# Mutations in a minibinder against Csm2

The target is the archaeal CRISPR system Cms protein Csm2.

Target sequence: MDRRNIVEKIKKDLPDILAGDSKKLVEDAEDLGELLGKEKREGGTGMTTSQIRNIFSEVKKMEFDKYKIELLRPKLAYTAGRHREVLPLQEVLDEAIKEIDDDEGKFDRFKDFFEAIVAYHRKWGKD

Starting binder sequence: SEIYEKIRELIRELAEFIYERLKDNPDFSKEELKEIEKEFDKIDSLIQEAFASSIEISPSFYKFLMEIDKLYQKAKKQ

Structure prediction before any mutation:
Amino acid sequence: MDRRNIVEKIKKDLPDILAGDSKKLVEDAEDLGELLGKEKREGGTGMTTSQIRNIFSEVKKMEFDKYKIELLRPKLAYTAGRHREVLPLQEVLDEAIKEIDDDEGKFDRFKDFFEAIVAYHRKWGKD
Amino acid sequence: SEIYEKIRELIRELAEFIYERLKDNPDFSKEELKEIEKEFDKIDSLIQEAFASSIEISPSFYKFLMEIDKLYQKAKKQ
Repeated sequence: MDRRNIVEKIKKDLPDILAGDSKKLVEDAEDLGELLGKEKREGGTGMTTSQIRNIFSEVKKMEFDKYKIELLRPKLAYTAGRHREVLPLQEVLDEAIKEIDDDEGKFDRFKDFFEAIVAYHRKWGKD
Repeated sequence: SEIYEKIRELIRELAEFIYERLKDNPDFSKEELKEIEKEFDKIDSLIQEAFASSIEISPSFYKFLMEIDKLYQKAKKQ
């Protein structure tokens, strides 16, 4: 499955993932983690372990606050503009944030999803 | 603790440097590229610090940063 197909599939799954579909959460986190962590010549984007953990550490500390969660979107857009290897993560997270809206349960599962992505990325990523 | 104002000033200084430099010559020297990347790194670090301190950064700052970066990236490719 190419990069575009992986991202588009995950974006379609996000409503189910954030509603609590643990199978889709794990399967899609594995696919995205691999895409981000693999080197460019292996079909990935080469996002480093430091890059993904720096972003996740900010999100992990967040409490549910619709306004602050929404402000992640321009920050992520700026980051992906500076570092193109982040772009598939930014696209997925941007869509996920829209799906959270004002639902604290969806925010909790968003953090679970992101944590799973980080975990699977470690299998491939370099620093 | 004027993280917001410090970010604003660094953005302004970076924009002025890039715009002034592009008026005279579209090519950046290797030294200039290093300096520009260092200024972006400073801004990025302050943004992360602001977030950790619950200081909100306006979406307009990110928009302006992305415009400056776009101009810089275009000039850098030459």

All structures and binding effects described here are computed predictions, and none has been measured.

## Trial 1: E37R/E56R/Y72F

E37R/E56R/Y72F yields a binder predicted to grip the target far less firmly than the starting design, which is retained. Originally, binder E37 forms a salt bridge with target R82, E56 rests against target Y67 and L71, and Y72 only grazes R82. The variant has no reliable bound position. Repulsion between the new R37 and target R82 is a plausible cause, but the mutations are not tested separately.

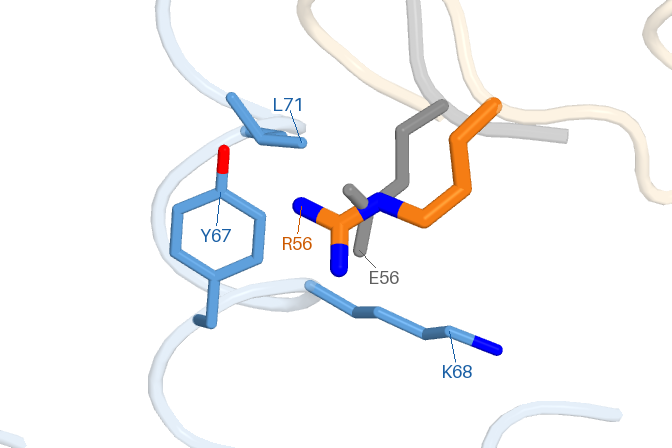
E56R overlaid on the earlier design's pose, with the old side chain gray, the new one orange, and target Y67, K68 and L71 blue. Dashes in these pictures mark polar contacts in a single prediction; some don't hold up in repeat predictions, and the text doesn't count them.

## Trial 2: F40K

Predicted affinity for the F40K variant drops sharply, so the starting design stays. F40, in binder helix 2, lies against target R82, and with lysine there the binder cannot be placed with confidence. An aromatic ring makes a good surface for arginine, whereas lysine probably both removes that surface and repels the charge.

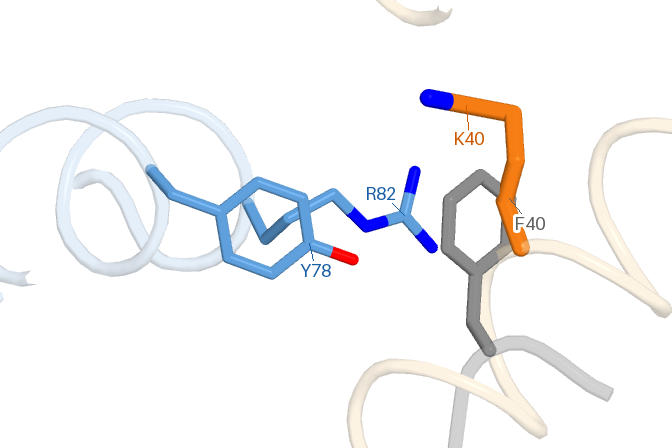
F40K beside target Y78 and R82.

## Trial 3: D69N

Swapping in D69N is predicted to make a much stronger binder, which becomes the best design so far. In binder helix 3, D69 packs against target R82 and forms a salt bridge with it. N69 keeps the packing and trades the bridge for a hydrogen bond to the backbone of target G81. An amide can donate a hydrogen bond where a carboxylate cannot, which may explain the gain.

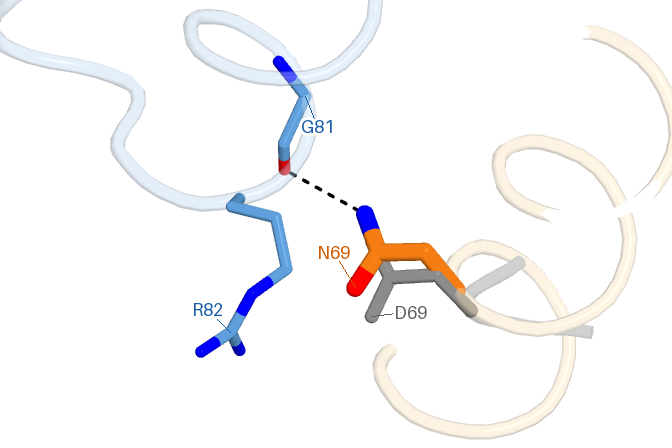
D69N beside target G81 and R82.

## Trial 4: I47V/S54T/L65A

I47V/S54T/L65A gives a binder expected to hold the target far less firmly than the D69N design, and it is dropped. Before the change, binder I47 sits against target K75 and Y78, L65 also meets Y78, and loop residue S54 just brushes target K68. No dependable complex emerges afterward. Shortening both hydrophobic side chains may leave target Y78 poorly covered, although S54T could contribute.

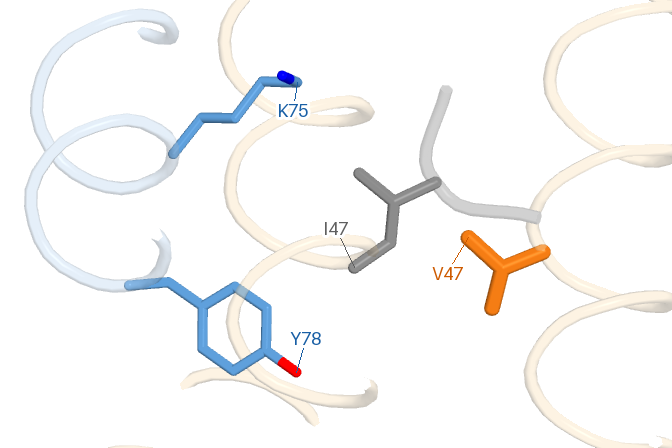
I47V overlaid on the earlier pose, with target K75 and Y78.

## Trial 5: I47Y/L65V/Q73M

Predicted affinity for the I47Y/L65V/Q73M variant falls far below that of the D69N design, which stays. Binder I47 and L65, both in contact with target Y78, change again, along with Q73, which skims target G81 and R82. The variant's placement is uncertain. Tyrosine may crowd position 47, and valine is shorter and less suited to a helix than leucine, but neither effect is isolated.

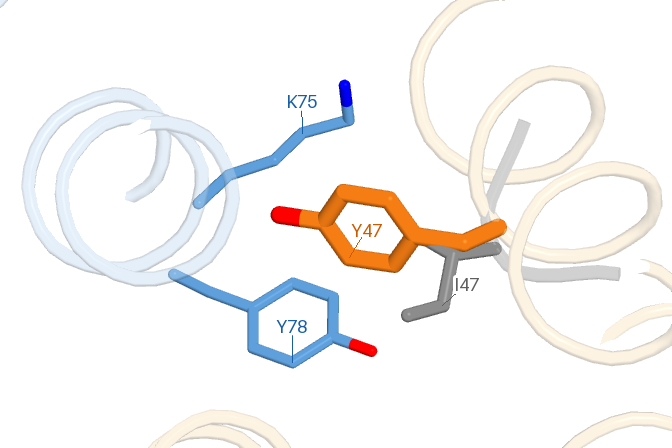
I47Y overlaid on the earlier pose, with target K75 and Y78.

## Trial 6: I47A/F51V/L65N

Introducing I47A/F51V/L65N leaves a much weaker binder in the prediction, and it is set aside. Besides altering the same pair of positions, it removes the binder's F51 ring from target E58, M62, L72 and K75. No convincing bound arrangement remains, probably because so much hydrophobic surface disappears at once.

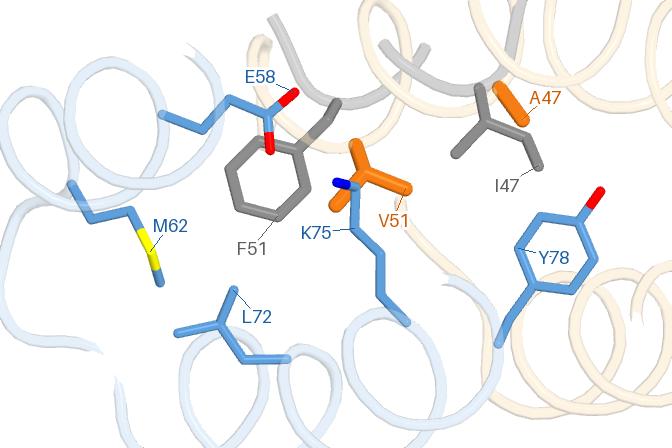
F51V and I47A overlaid on the earlier pose, with target E58, M62, L72, K75 and Y78.

## Trial 7: S54D

S54D yields a binder predicted to grip about as firmly as the best design so far, and it is not kept. In the binder's loop, aspartate turns a glancing contact with target K68 into a salt bridge. A charge pair at the edge of an interface may gain little more than it costs in lost contact with water.

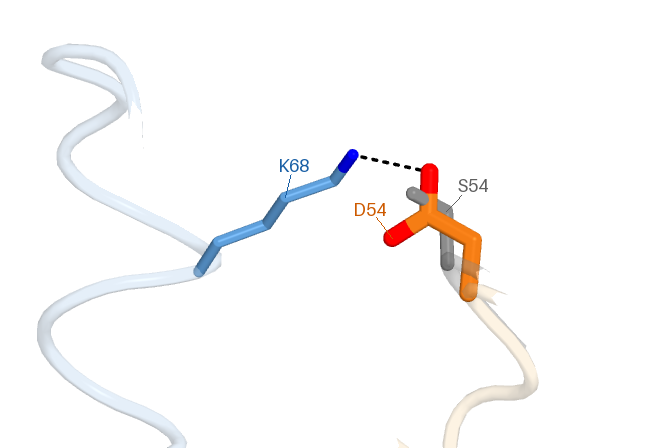
S54D beside target K68.

## Trial 8: F40L

Computed affinity for the F40L variant goes down, so F40 stays. Leucine still lies against target R82, but binder E37 loses its salt bridge to that arginine, and binder E56 loses its packing against target Y67. In this design, the flat ring may position R82 better than a branched side chain does.

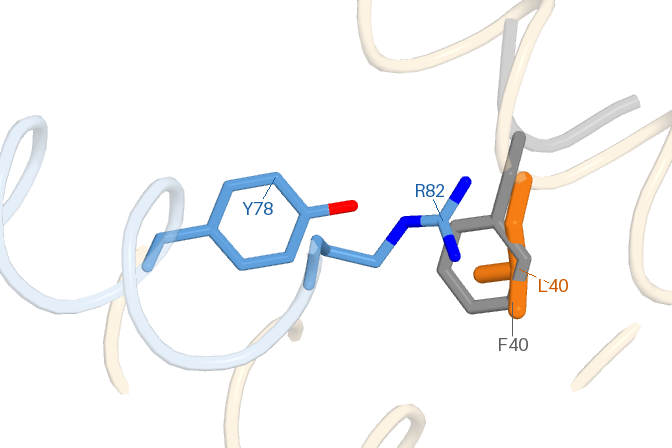
F40L beside target Y78 and R82.

## Trial 9: Q48D/F51W/Y72F

Swapping in Q48D/F51W/Y72F is predicted to strengthen binding, and these mutations join D69N in the best design so far. In binder helix 2, W51 keeps phenylalanine's contacts with target L72 and K75 while exchanging target E58 and M62 for K68 and L71. Binder Q48 hardly reaches target E58, whereas D48 forms a salt bridge with target K75, at the price of sitting near E58's like charge. Binder position 72 gives up its faint contact with target R82. The larger ring and the new bridge are both plausible sources of a gain that belongs to the set as a whole.

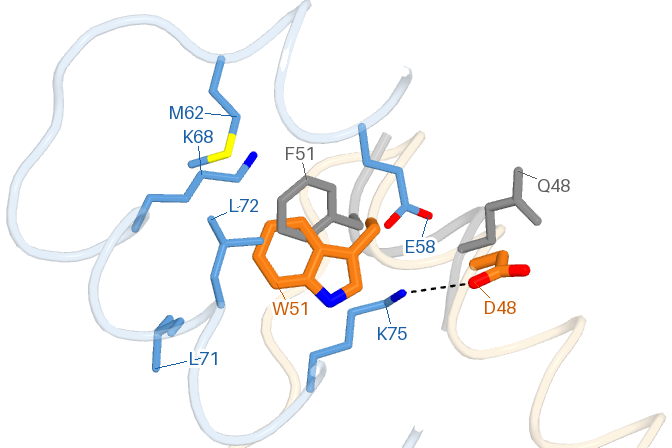
F51W and Q48D with target E58, M62, K68, L71, L72 and K75.

## Trial 10: I47R

I47R produces a binder modelled to hold the target far less firmly than the best design so far, and it is rejected. Arginine keeps isoleucine's contact with target Y78 and adds a hydrogen bond to target T79, but no longer packs against target K75. Nearby, binder D48 loses its bridge to K75 and binder D44 its packing against Y78. New contacts, such as binder W51 with target I55, do not compensate. A long, positive side chain near K75 probably disturbs the surrounding fit.

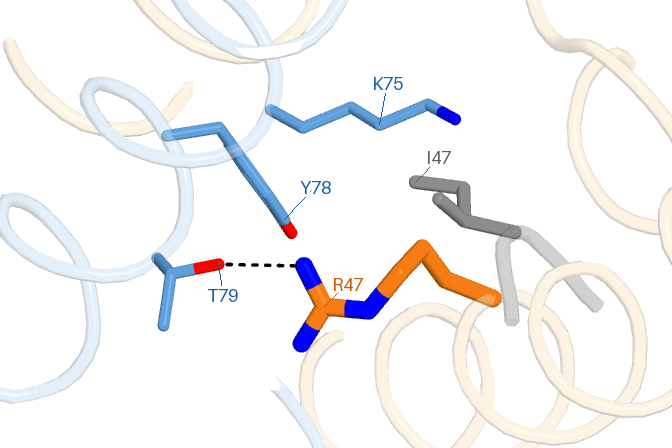
I47R beside target K75, Y78 and T79.

## Trial 11: I47Q/L65D/M66W

Predicted affinity for the I47Q/L65D/M66W variant falls steeply, and it is not carried forward. All the replaced residues lie against target Y78, with I47 also reaching target K75 and M66 target A77. The variant finds no trustworthy pose. Polar groups in this hydrophobic cluster, the bulk of tryptophan, or both could be responsible.

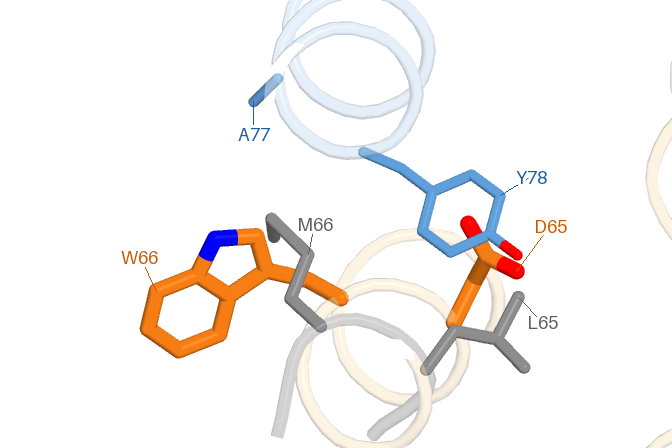
M66W and L65D overlaid on the earlier pose, with target A77 and Y78.

## Trial 12: E49Q

Introducing E49Q is expected to leave an about equally good binder, and E49 stays. Neither side chain at this helix 2 position makes lasting contact with the target, so the charge appears to matter little.

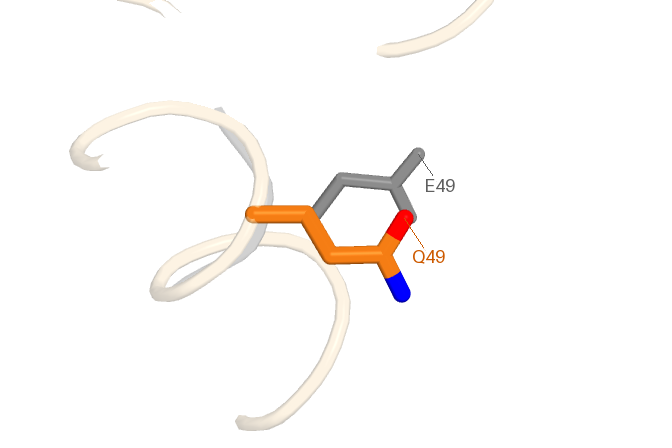
E49Q, with no target residue close enough to draw.

## Trial 13: W51A

W51A yields a binder predicted to grip less firmly than the best design so far, so W51 is retained. Tryptophan spans target K68, L71, L72 and K75, while alanine meets only target E58. Binder I47 and D48 also lose their hold on target K75, suggesting that the ring supports its neighbors' contacts as well as making its own.

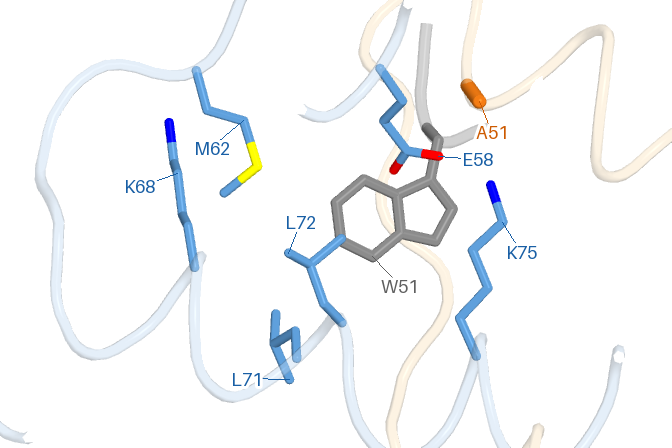
W51A with target E58, M62, K68, L71, L72 and K75.

## Trial 14: F40L/A52S/S54D

Computed affinity for the F40L/A52S/S54D variant stays about the same, and it is not adopted. Binder L40 takes over the contact with target R82, and the bridge from binder E37 is again lost. Meanwhile, D54 pairs with target K68 and S52 newly grazes target K61. F40L alone is unfavorable in trial 8, so either the accompanying mutations offset it or those added in trial 9 make the design more tolerant.

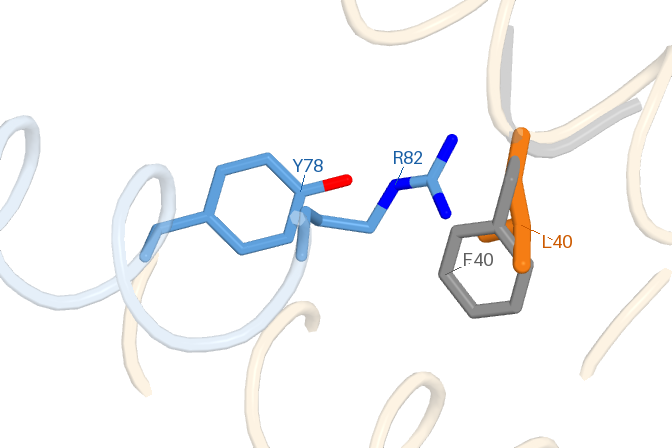
F40L with target Y78 and R82.

## Trial 15: F40V/E56L/P59L

Swapping in F40V/E56L/P59L is predicted to leave a far weaker binder, which is discarded. Beforehand, binder F40 meets target R82, E56 hydrogen-bonds to target Y67 and lies against it and L71, and P59 rests on target L71 and P74. The variant cannot be positioned reliably. It may be disrupted at both ends of the interface, with each mutation's share unknown.

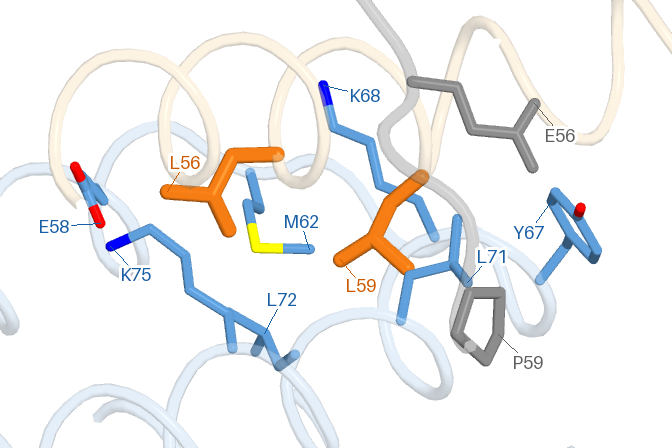
E56L and P59L overlaid on the earlier pose, with target residues including Y67, K68 and L71.

## Trial 16: I43K/D44E/W51H

I43K/D44E/W51H gives a binder expected to hold far less firmly than the best design so far, and it is dropped. Binder I43 only skims target Y78, but D44 packs against that tyrosine, hydrogen-bonds to it and forms a salt bridge with target R82. No credible complex is obtained after the change. Glutamate may be too long for those bonds, lysine may repel this basic surface, and histidine offers less area than W51.

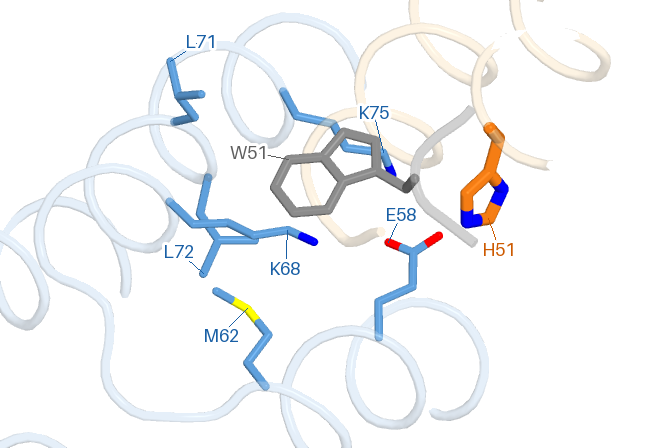
W51H overlaid on the earlier pose, with target residues including K68, L71, L72 and K75.

## Trial 17: A52S

Predicted affinity for the A52S variant is essentially unchanged, and A52 stays. Neither alanine nor serine at this helix 2 position steadily engages the target, which fits the neutral result.

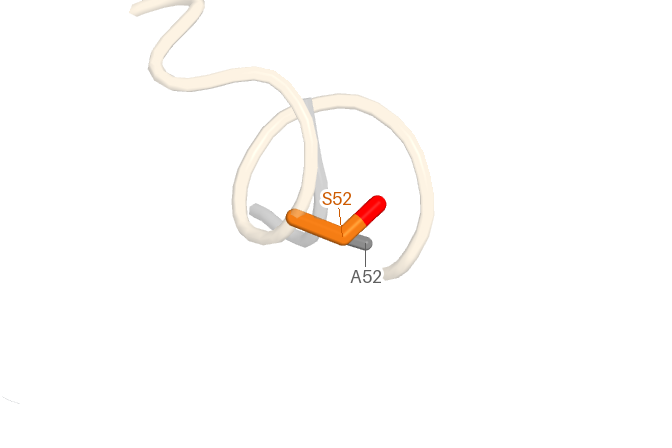
A52S, with no target residue close enough to draw.

## Trial 18: F64T

Introducing F64T leaves a binder of similar predicted strength, and it is not kept. Despite the large change in size, this helix 3 position has no persistent target contact before or after.

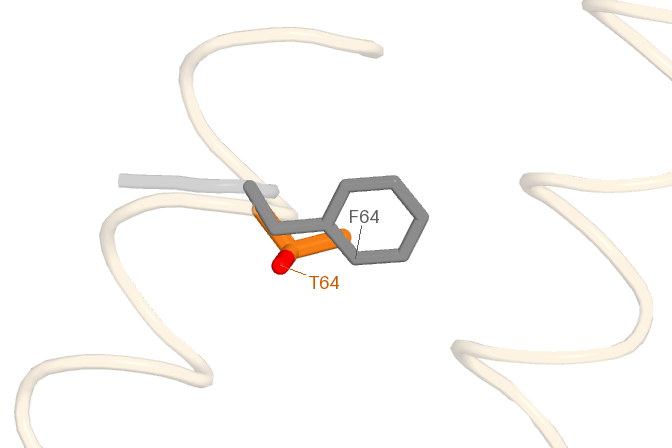
F64T, with no target residue close enough to draw.

## Trial 19: S60A

S60A yields a binder predicted to grip about as firmly as the best design so far, so S60 remains. Neither residue at this helix 3 position holds a contact with the target, and the hydroxyl appears dispensable.

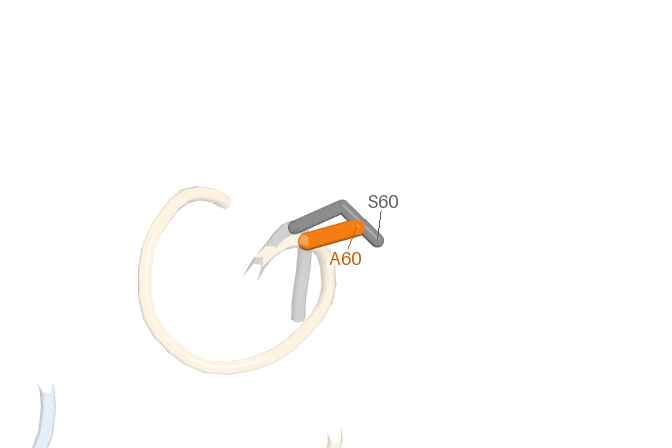
S60A, with no target residue close enough to draw.

## The Q48D/F51W/D69N/Y72F design

The best design overall carries Q48D/F51W/D69N/Y72F, from trials 3 and 9. It is predicted to bind far better than the starting design, and its interface is modelled with confidence.

Final binder sequence: SEIYEKIRELIRELAEFIYERLKDNPDFSKEELKEIEKEFDKIDSLIDEAWASSIEISPSFYKFLMEINKLFQKAKKQ

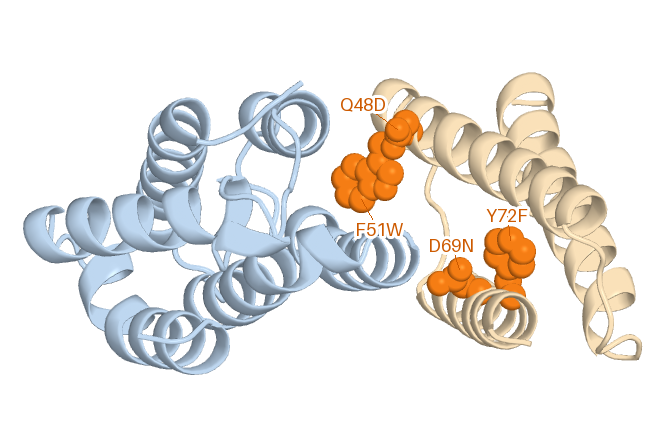
The final complex, with the target pale blue, the binder pale orange and the side chains that differ from the start as orange spheres.

## What Csm2 wants from a binder

The predictions favor hydrophobic cover over target P74, K75, A77 and Y78, supplied by binder I47, Y62, L65 and M66, with D44 hydrogen-bonding to Y78. Arginine at binder position 47 is strongly disfavored. So is every tested combination that changes both I47 and L65, while the role of Y62 rests on contacts alone.

Around target R82, the predictions favor acidic binder residues at 37, 41 and 44 and phenylalanine at 40, where lysine is best avoided and leucine is tolerated only in some contexts. At binder position 69, asparagine bonding to the target's G81 backbone is much preferred to another acid, and it is the only mutation to improve predicted binding on its own.

Toward target K68, L71, L72 and K75, the predictions favor a large aromatic residue at binder position 51, with tryptophan preferred to alanine. Binder D48 pairs with target K75, and binder E56 and P59 cover target Y67, L71 and P74, though none of these is tested alone. An extra salt bridge from binder position 54 brings no clear predicted benefit, nor do the mutations tried at 49, 52, 60 and 64.